# Mutating a minibinder against ribulose-phosphate 3-epimerase

The target is bacterial ribulose-phosphate 3-epimerase: MSHKIAPSLLSANFLNLQADVEMINKSEADWFHCDVMDGSFVPNISFGFPIIKQISTIAKKPLDVHLMIVNPDKYISQVKEAGAYMMNVHYEACTHLHRTVSGIHEAGMKAGVTLNPHTPVSLLEDILQDVDMVLLMTVNPGFGGQKFIEHSLSKVSRLKDMILKRNLQTLIEVDGGVNLQTGKQLVDAGADVLVAGNAVFADADPVEMIHKLKSLK

The starting binder is: SDDDAELAAYAKLSDEEQWFKLMEVRRRIEELRRQGGGGASAEEEARYERLYERMIRDNARRFREQRRRQ

Computed backbone of the complex, before any changes:
Amino acid sequence: MSHKIAPSLLSANFLNLQADVEMINKSEADWFHCDVMDGSFVPNISFGFPIIKQISTIAKKPLDVHLMIVNPDKYISQVKEAGAYMMNVHYEACTHLHRTVSGIHEAGMKAGVTLNPHTPVSLLEDILQDVDMVLLMTVNPGFGGQKFIEHSLSKVSRLKDMILKRNLQTLIEVDGGVNLQTGKQLVDAGADVLVAGNAVFADADPVEMIHKLKSLK
Amino acid sequence: SDDDAELAAYAKLSDEEQWFKLMEVRRRIEELRRQGGGGASAEEEARYERLYERMIRDNARRFREQRRRQ
């Protein structure tokens, strides 16, 4: 019913990460979004499991861990040990996606599947019933601060229709170029979870920005 | 018996509340490991490790049941 806000720690100040985690803890945000990049699946290297584990010791909200890495099934146990609530893997990185999703569930985590902007939602037809969440990238993955890809609104709507037609409870998460304007459009299209990085952390009052994003209708 | 009661209470929590409970139990295990020592501390650590694994198995079983209902 009410959409969730998941601030992306990729945009946090890593020279004082504890302060940003504590800011998110006291905000209206629902989840922490943790972006893991390996330099192979995307042309950037971000942060990994030792940092996520430290975050988990002080976080008061679930960790939504997004793996932009090749061969993500190799890391299920490490993601579990880092304290993830949700393990999100890219469709395009998983030759055996059904097996990977099952492995995530057997480790006791929720399983999410991410689609790059070019990957059609129709490819999810035979896996959608097995995943807890679909993350639609609304920018190309690998960098923060990119412009929102407007065609993504149609993708969100089509995915929501697929979910409702089958009476599934699968969540739709969106990541990339989320602000007050695009966030409203995404919620209207059927998004359940908004990942916001730059819009939150670059704002003069991040807690108030999170409030505004949470209040979108 | 105490473990059984905690697992029953755990099963009634929302998914996000269950995550938080898992993190509390994990933090307790790590605290007990840092204290070291034997006897009661080692036994308490082993108890929490068993509780943690039962909670994980409960999650896995629940996710399998969700798939069967679809």
């Amino acid at each position: 019913m009410s959409h969730k806000i998941a601030p992306s720690l990729l945009s946090a100040n890593f020279l004082n990460l504890q302060a940003d985690v504590e800011m998110i803890n006291k905000s209206e945000a629902d989840w922490f979004h943790c972006d893991v990049m390996d330099g192979s699946f995307v042309p950037n290297i971000s942060f990994g499991f030792p940092i996520i584990k430290q975050i988990s010791t002080i976080a008061k909200k679930p960790l939504d861990v997004h793996l932009m890495i090749v061969n993500p099934d190799k890391y299920i146990s490490q993601v579990k040990e880092a304290g993830a609530y949700m393990m999100n893997v890219h469709y395009e990185a998983c030759t055996h996606l059904h097996r990977t999703v099952s492995g995530i569930h057997e480790a006791g985590m929720k399983a999410g599947v991410t689609l790059n902007p070019h990957t059609p939602v129709s490819l999810l037809e035979d896996i959608l019933q097995d995943v807890d969440m679909v993350l639609l990238m609304t920018v190309n993955p690998g960098f923060g601060g990119q412009k929102f890809i407007e065609h993504s609104l149609s993708k969100v709507s089509r995915l929501k229709d697929m979910i409702l037609k089958r009476n599934l409870q699968t969540l739709i998460e969106v990541d990339g170029g989320v602000n007050l304007q695009t966030g409203k459009q995404l919620v209207d299209a059927g998004a359940d979870v908004l990942v916001a990085g730059n819009a939150v952390f670059a704002d003069a009052d991040p807690v108030e920005m999170i409030h505004k994003l949470k209040s979108l209708k | 018996s105490d473990d059984d009661a905690e697992l029953a209470a755990y099963a009634k929590l929302s998914d996000e509340e269950q995550w938080f409970k898992l993190m509390e139990v994990r933090r307790r295990i790590e605290e007990l490991r840092r204290q070291g020592g034997g006897g009661a501390s080692a036994e308490e650590e082993a108890r929490y490790e068993r509780l943690y694994e039962r909670m994980i198995r409960d999650n896995a079983r629940r996710f399998r049941e969700q798939r069967r209902r679809q």

However plausible they look, all structures and binding effects here are computed predictions, not measurements.

## Binder helices 2 and 3

Trial 1 changes the binder from M to Q at position 23 and F to N at position 63. M23 rests against target G83, and F63 against target H105, G108, M109 and K110. The modelled complex seems about as tightly bound, so the starting design remains the incumbent. Q23 only grazes the target, while N63 hydrogen-bonds to target K110 and the backbone of H105 and M109. A loss and a gain may be cancelling.

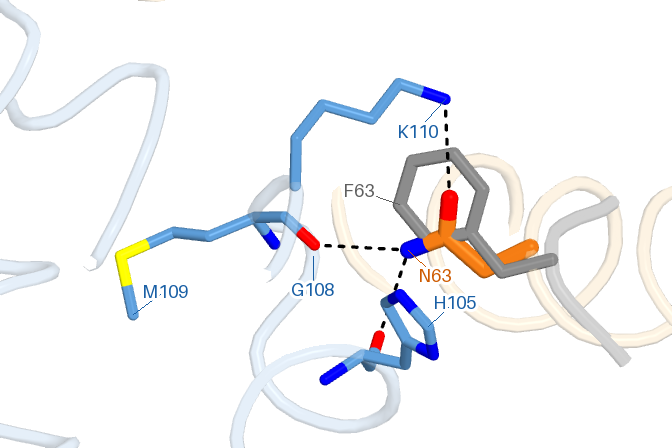
F to N at position 63 beside target H105, M109 and K110, with the old side chain gray, the new one orange and target residues blue. Here and below, any dashes link polar atoms that lie close in one sampled model; the text follows the consensus of the predictions, so the two can differ.

Trial 2 makes E to V at position 16 and W to G at position 19. Binder E16 forms a salt bridge with target K4 and a hydrogen bond with W31. Binder W19 lies against target K61, P62 and Y85 and bonds to the G83 backbone. Predicted engagement wanes sharply, and the pair is discarded. No reliable pose emerges, probably because a charge pair and a broad aromatic surface vanish together.

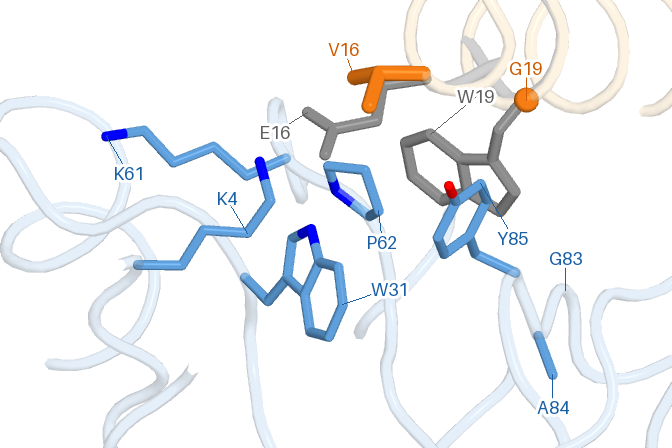
E to V at position 16 and W to G at position 19, overlaid on the earlier pose near target K4, W31, P62 and Y85.

Trial 3 combines R to S at position 26, E to A at 30, E to Q at 53 and R to A at 67. On the target, these residues respectively bond to S56 and E81, pair with K53, brush K80, and touch H105 and D130. Predicted affinity goes down, and the incumbent stays. Binder A67 only skims the target and the other three make no lasting contact, so lost polar interactions are the likely cost.

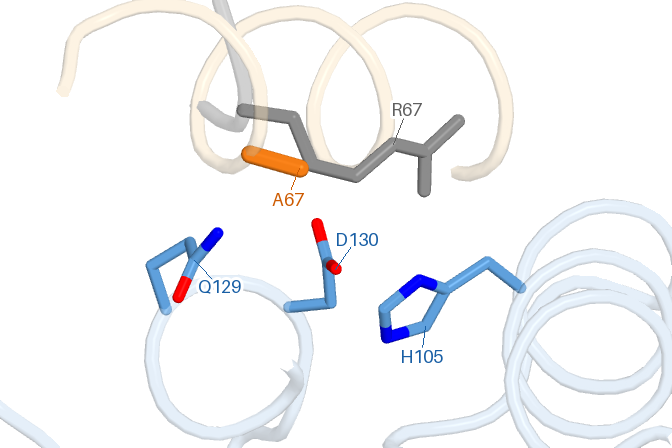
R to A at position 67 near target H105, Q129 and D130.

Trial 4 tries W to F at position 19, the residue lying on target P62 and Y85, and R to Y at position 67, which bonds to target H105. I read the prediction as a loss for binding, and neither is kept. Binder Y67 bonds to target D132. F19 still packs well but lacks the indole NH to bond with the target's G83 backbone, which may contribute.

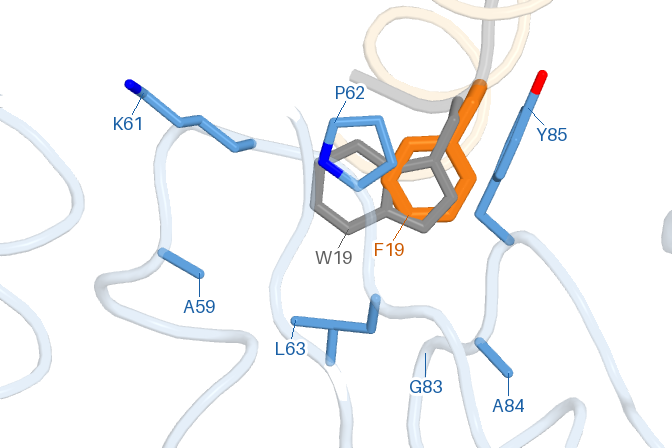
W to F at position 19 among target P62, G83, A84 and Y85.

Trial 5 pairs F to L at position 20, which leans on target K60, with F to N at position 63, over target H105 and G108 to K110. Against the incumbent, this is predicted to be a better binder, and both mutations carry forward. L20 still touches target K60, N63 forms the bonds seen in trial 1, and binder Q66 again reaches target K110. An amide plausibly suits exposed backbone better than a phenyl ring, though neither mutation is tested alone.

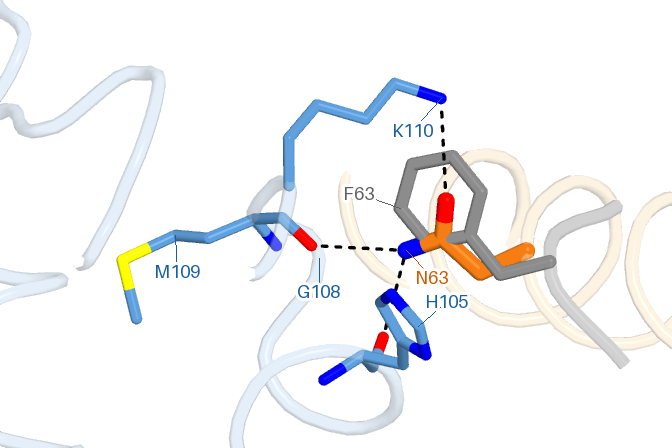
F to N at position 63 against target H105, G108, M109 and K110.

## Around the binder's C-terminal end

Trial 6 makes L to Q at position 22, which has no regular target contact, and R to M at position 67, which now touches target H105 and D130 and pairs with D132. The variant's predicted grip is no tighter or looser, so the incumbent stands. Binder M67 keeps only packing on target H105, while Q22 bonds to target K80, perhaps offsetting the lost salt bridge.

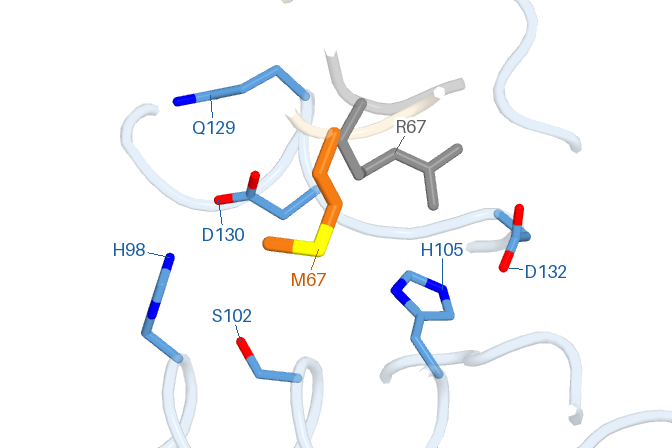
R to M at position 67 near target H105, D130 and D132.

Trial 7 makes D to I at position 15 and R to K at position 67. Binder D15 touches target Y85 and forms a salt bridge with K110, while R67 pairs with target D132. The modelled complex seems far more loosely bound, and the variant is dropped. It has no dependable pose. Since lysine keeps the charge at 67, losing the D15 carboxylate is the likelier cause.

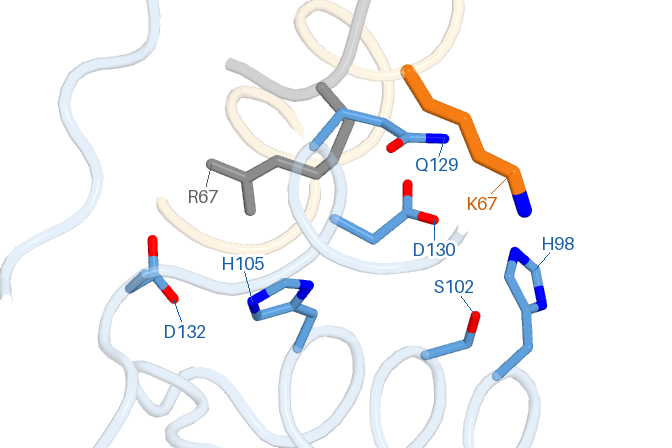
R to K at position 67 near target H105, D130 and D132.

Trial 8 tries L to Y at position 20, beside target K60, and Q to R at position 70, beside target L168. Predicted engagement persists essentially unchanged, as does the incumbent. Both new residues touch the same partners, suggesting that these positions tolerate some variety.

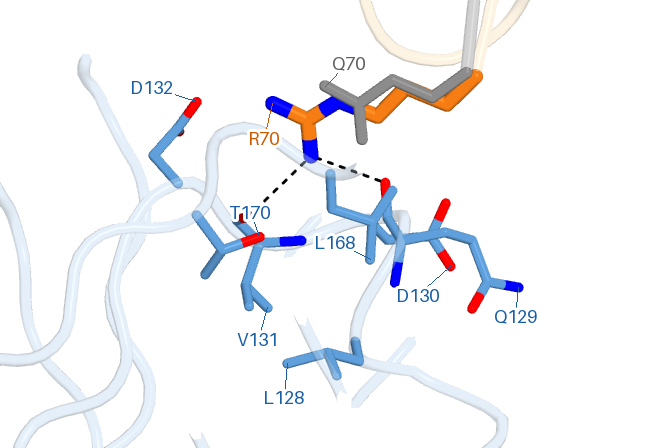
Q to R at position 70 near target D132 and L168.

Trial 9 combines L to I at position 20, I to T at 56, R to Q at 62 and R to H at 67. Binder L20 touches target K60, I56 touches target K80, R62 has no steady partner, and R67 contacts target H105, D130 and D132. Predicted affinity goes up, and all four enter the incumbent. I20 loosens its contact, T56 keeps its own, and Q62 remains free. H67 nestles against target H105 and D130 to D132, bonding to D132 and the Q129 backbone. Its compact polar ring may fit this acidic loop well, but the credit cannot be divided.

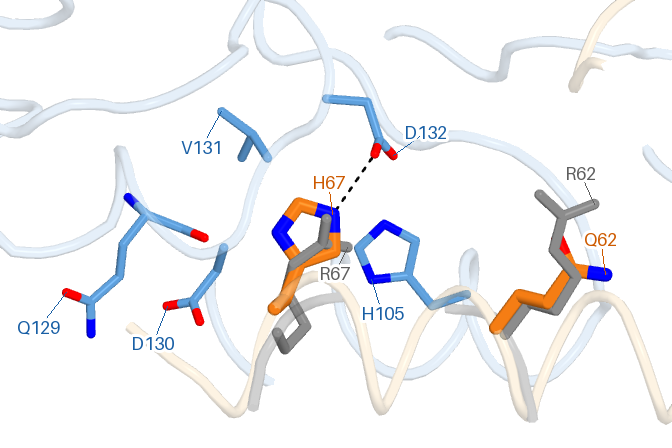
R to H at position 67 and R to Q at position 62, with target H105 and Q129 to D132.

Trial 10 makes N to F at position 59, which bonds to the target's G108 backbone, and H to K at position 67, in the target's D132 loop. As I see it, the prediction is a setback for binding, so the incumbent holds. Binder F59 packs more widely, reaching target Y85 and K110, and K67 pairs with target D132. These gains apparently fail to repay the backbone hydrogen bonds lost at binder positions 59, 63 and 67.

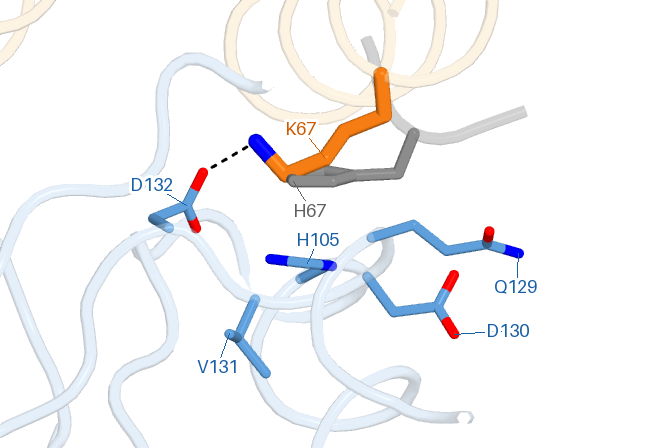
H to K at position 67 beside target H105, D130 and D132.

Trial 11 combines Y to F at position 10, D to S at 58, Q to E at 66 and H to R at 67. Binder Y10 and D58 have no steady target contacts, Q66 bonds to target K110, and H67 to target Q129 and D132. The variant is predicted to be a much poorer binder than the incumbent and is set aside. E66 loses target K110 despite its complementary charge, and R67 pairs with target D130. Arginine served in earlier designs, so it seems unlikely to explain so large a drop alone.

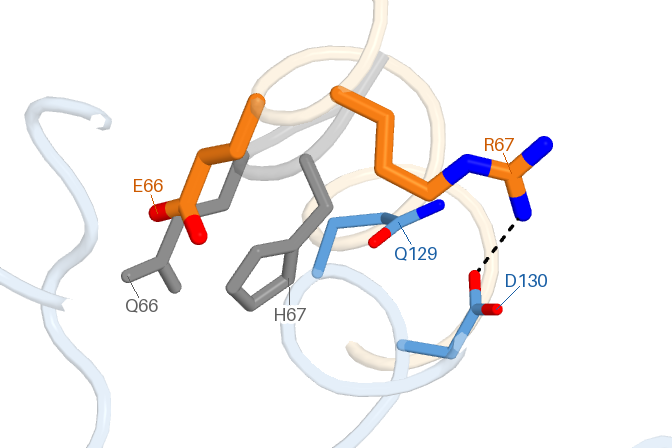
H to R at position 67 and Q to E at position 66 near target Q129 and D130, with the old binder overlaid on the new pose.

## The target surface around Y85 and G108

Trial 12 tries E to Y at position 16, the partner of target K4 and W31, and N to V at position 63, which bonds to target H105, M109 and K110. The predicted grip is far looser than before, and neither is retained. Binder Y16 touches target P62 and bonds to the K60 backbone, while V63 merely rests on target H105. Two polar networks disappear, which probably explains the drop.

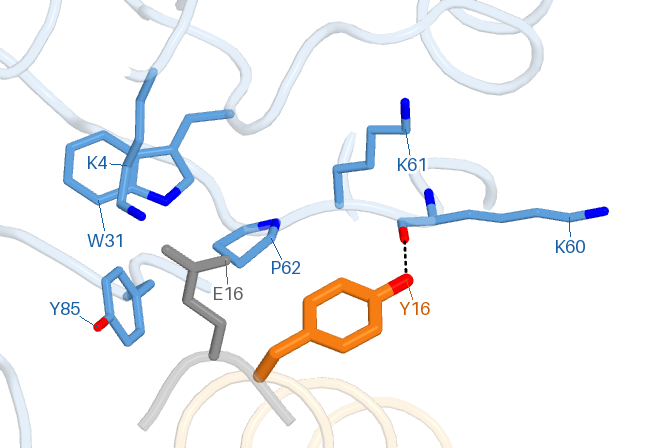
E to Y at position 16 near target K4, W31, K60 and P62.

Trial 13 makes D to L at position 15 and R to D at position 64, which form salt bridges with target K110 and E106 respectively. The modelled complex seems much more loosely bound, leaving the incumbent in place. The pose shifts and both bridges go. Binder L15 can only pack on target K110, and D64 may be repelled by target E106.

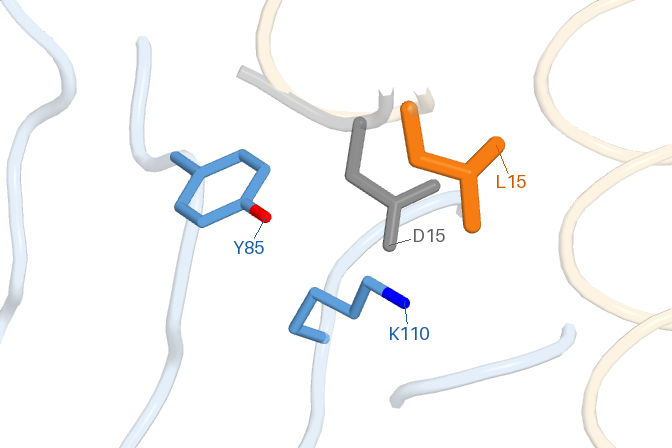
D to L at position 15 beside target Y85 and K110.

Trial 14 pairs N to A at position 59, bonded to target G108, with H to K at position 67, bonded to target Q129 and D132. Predicted engagement wanes, and the pair is rejected. Binder A59 touches target G108 without bonding, and K67 finds no stable partner. As in trial 10, the lost hydrogen bonds may matter, but the two positions cannot be separated.

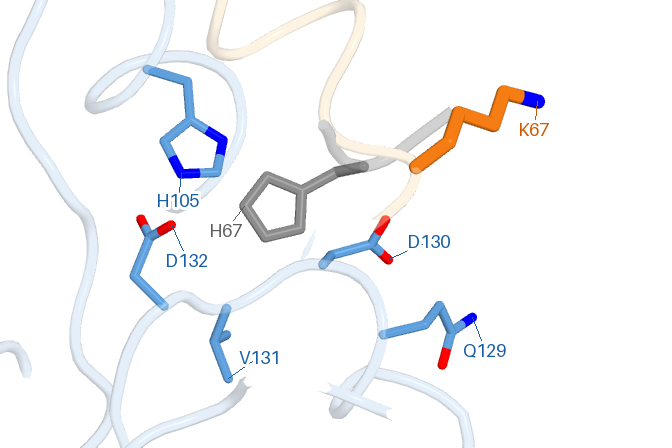
H to K at position 67 near target H105 and Q129 to D132.

Trial 15 makes W to L at position 19, which covers target K61 to L63 and Y85 and bonds to G83, and T to S at position 56, against target K80. Predicted affinity falls steeply, and the incumbent stays. Binder S56 bonds to target K80, but L19 keeps only target P62 and Y85, and binder D15, E16 and M23 each lose packing. The large ring probably helps seat helix 2.

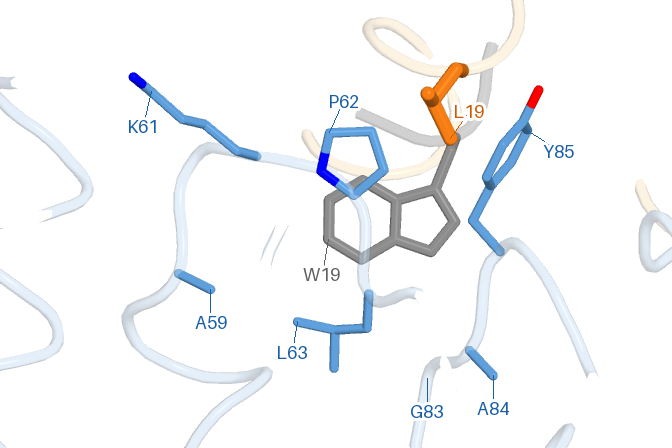
W to L at position 19 among target K61, P62, G83 and Y85.

## What this target wants

The best design comes from trial 9 and is predicted to bind better than the start, with a confidently modelled interface. It carries I20, T56, Q62, N63 and H67: SDDDAELAAYAKLSDEEQWIKLMEVRRRIEELRRQGGGGASAEEEARYERLYERMTRDNARQNREQHRRQ

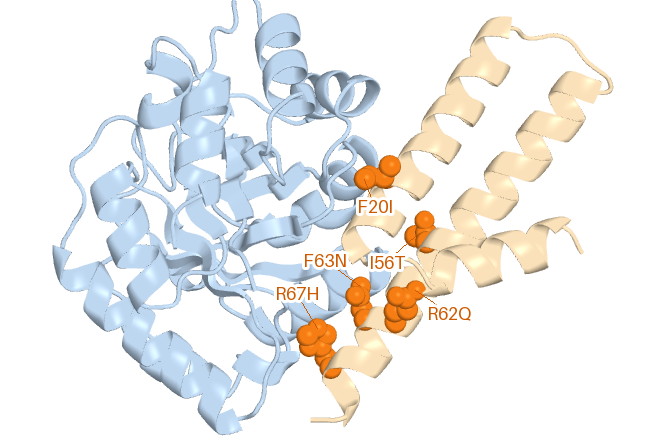
The final complex, with the target pale blue, the binder pale orange and side chains that differ from the start as orange spheres.

On binder helix 2, the predictions favor acids at 15 and 16, facing target K110 and K4, and tryptophan at 19, spanning target P62 and Y85 while bonding to G83. Binder M23 adds packing on target G83, and R26 and R27 bond to the target backbone at E81 and around T57.

On helix 3, they favor polar side chains that can bond to exposed target backbone: N59 to G108, N63 to H105 and M109, and H67 to Q129 as well as D132. Binder R64 complements target E106, and Q66 meets target K110. Positions 20 and 70 appear more forgiving.

The predictions argue against shrinking binder W19, replacing D15 or E16 with hydrophobic residues, placing an acid opposite target E106, or trading backbone hydrogen bonds for bulk. Because every trial combines mutations, each single-position preference remains an inference.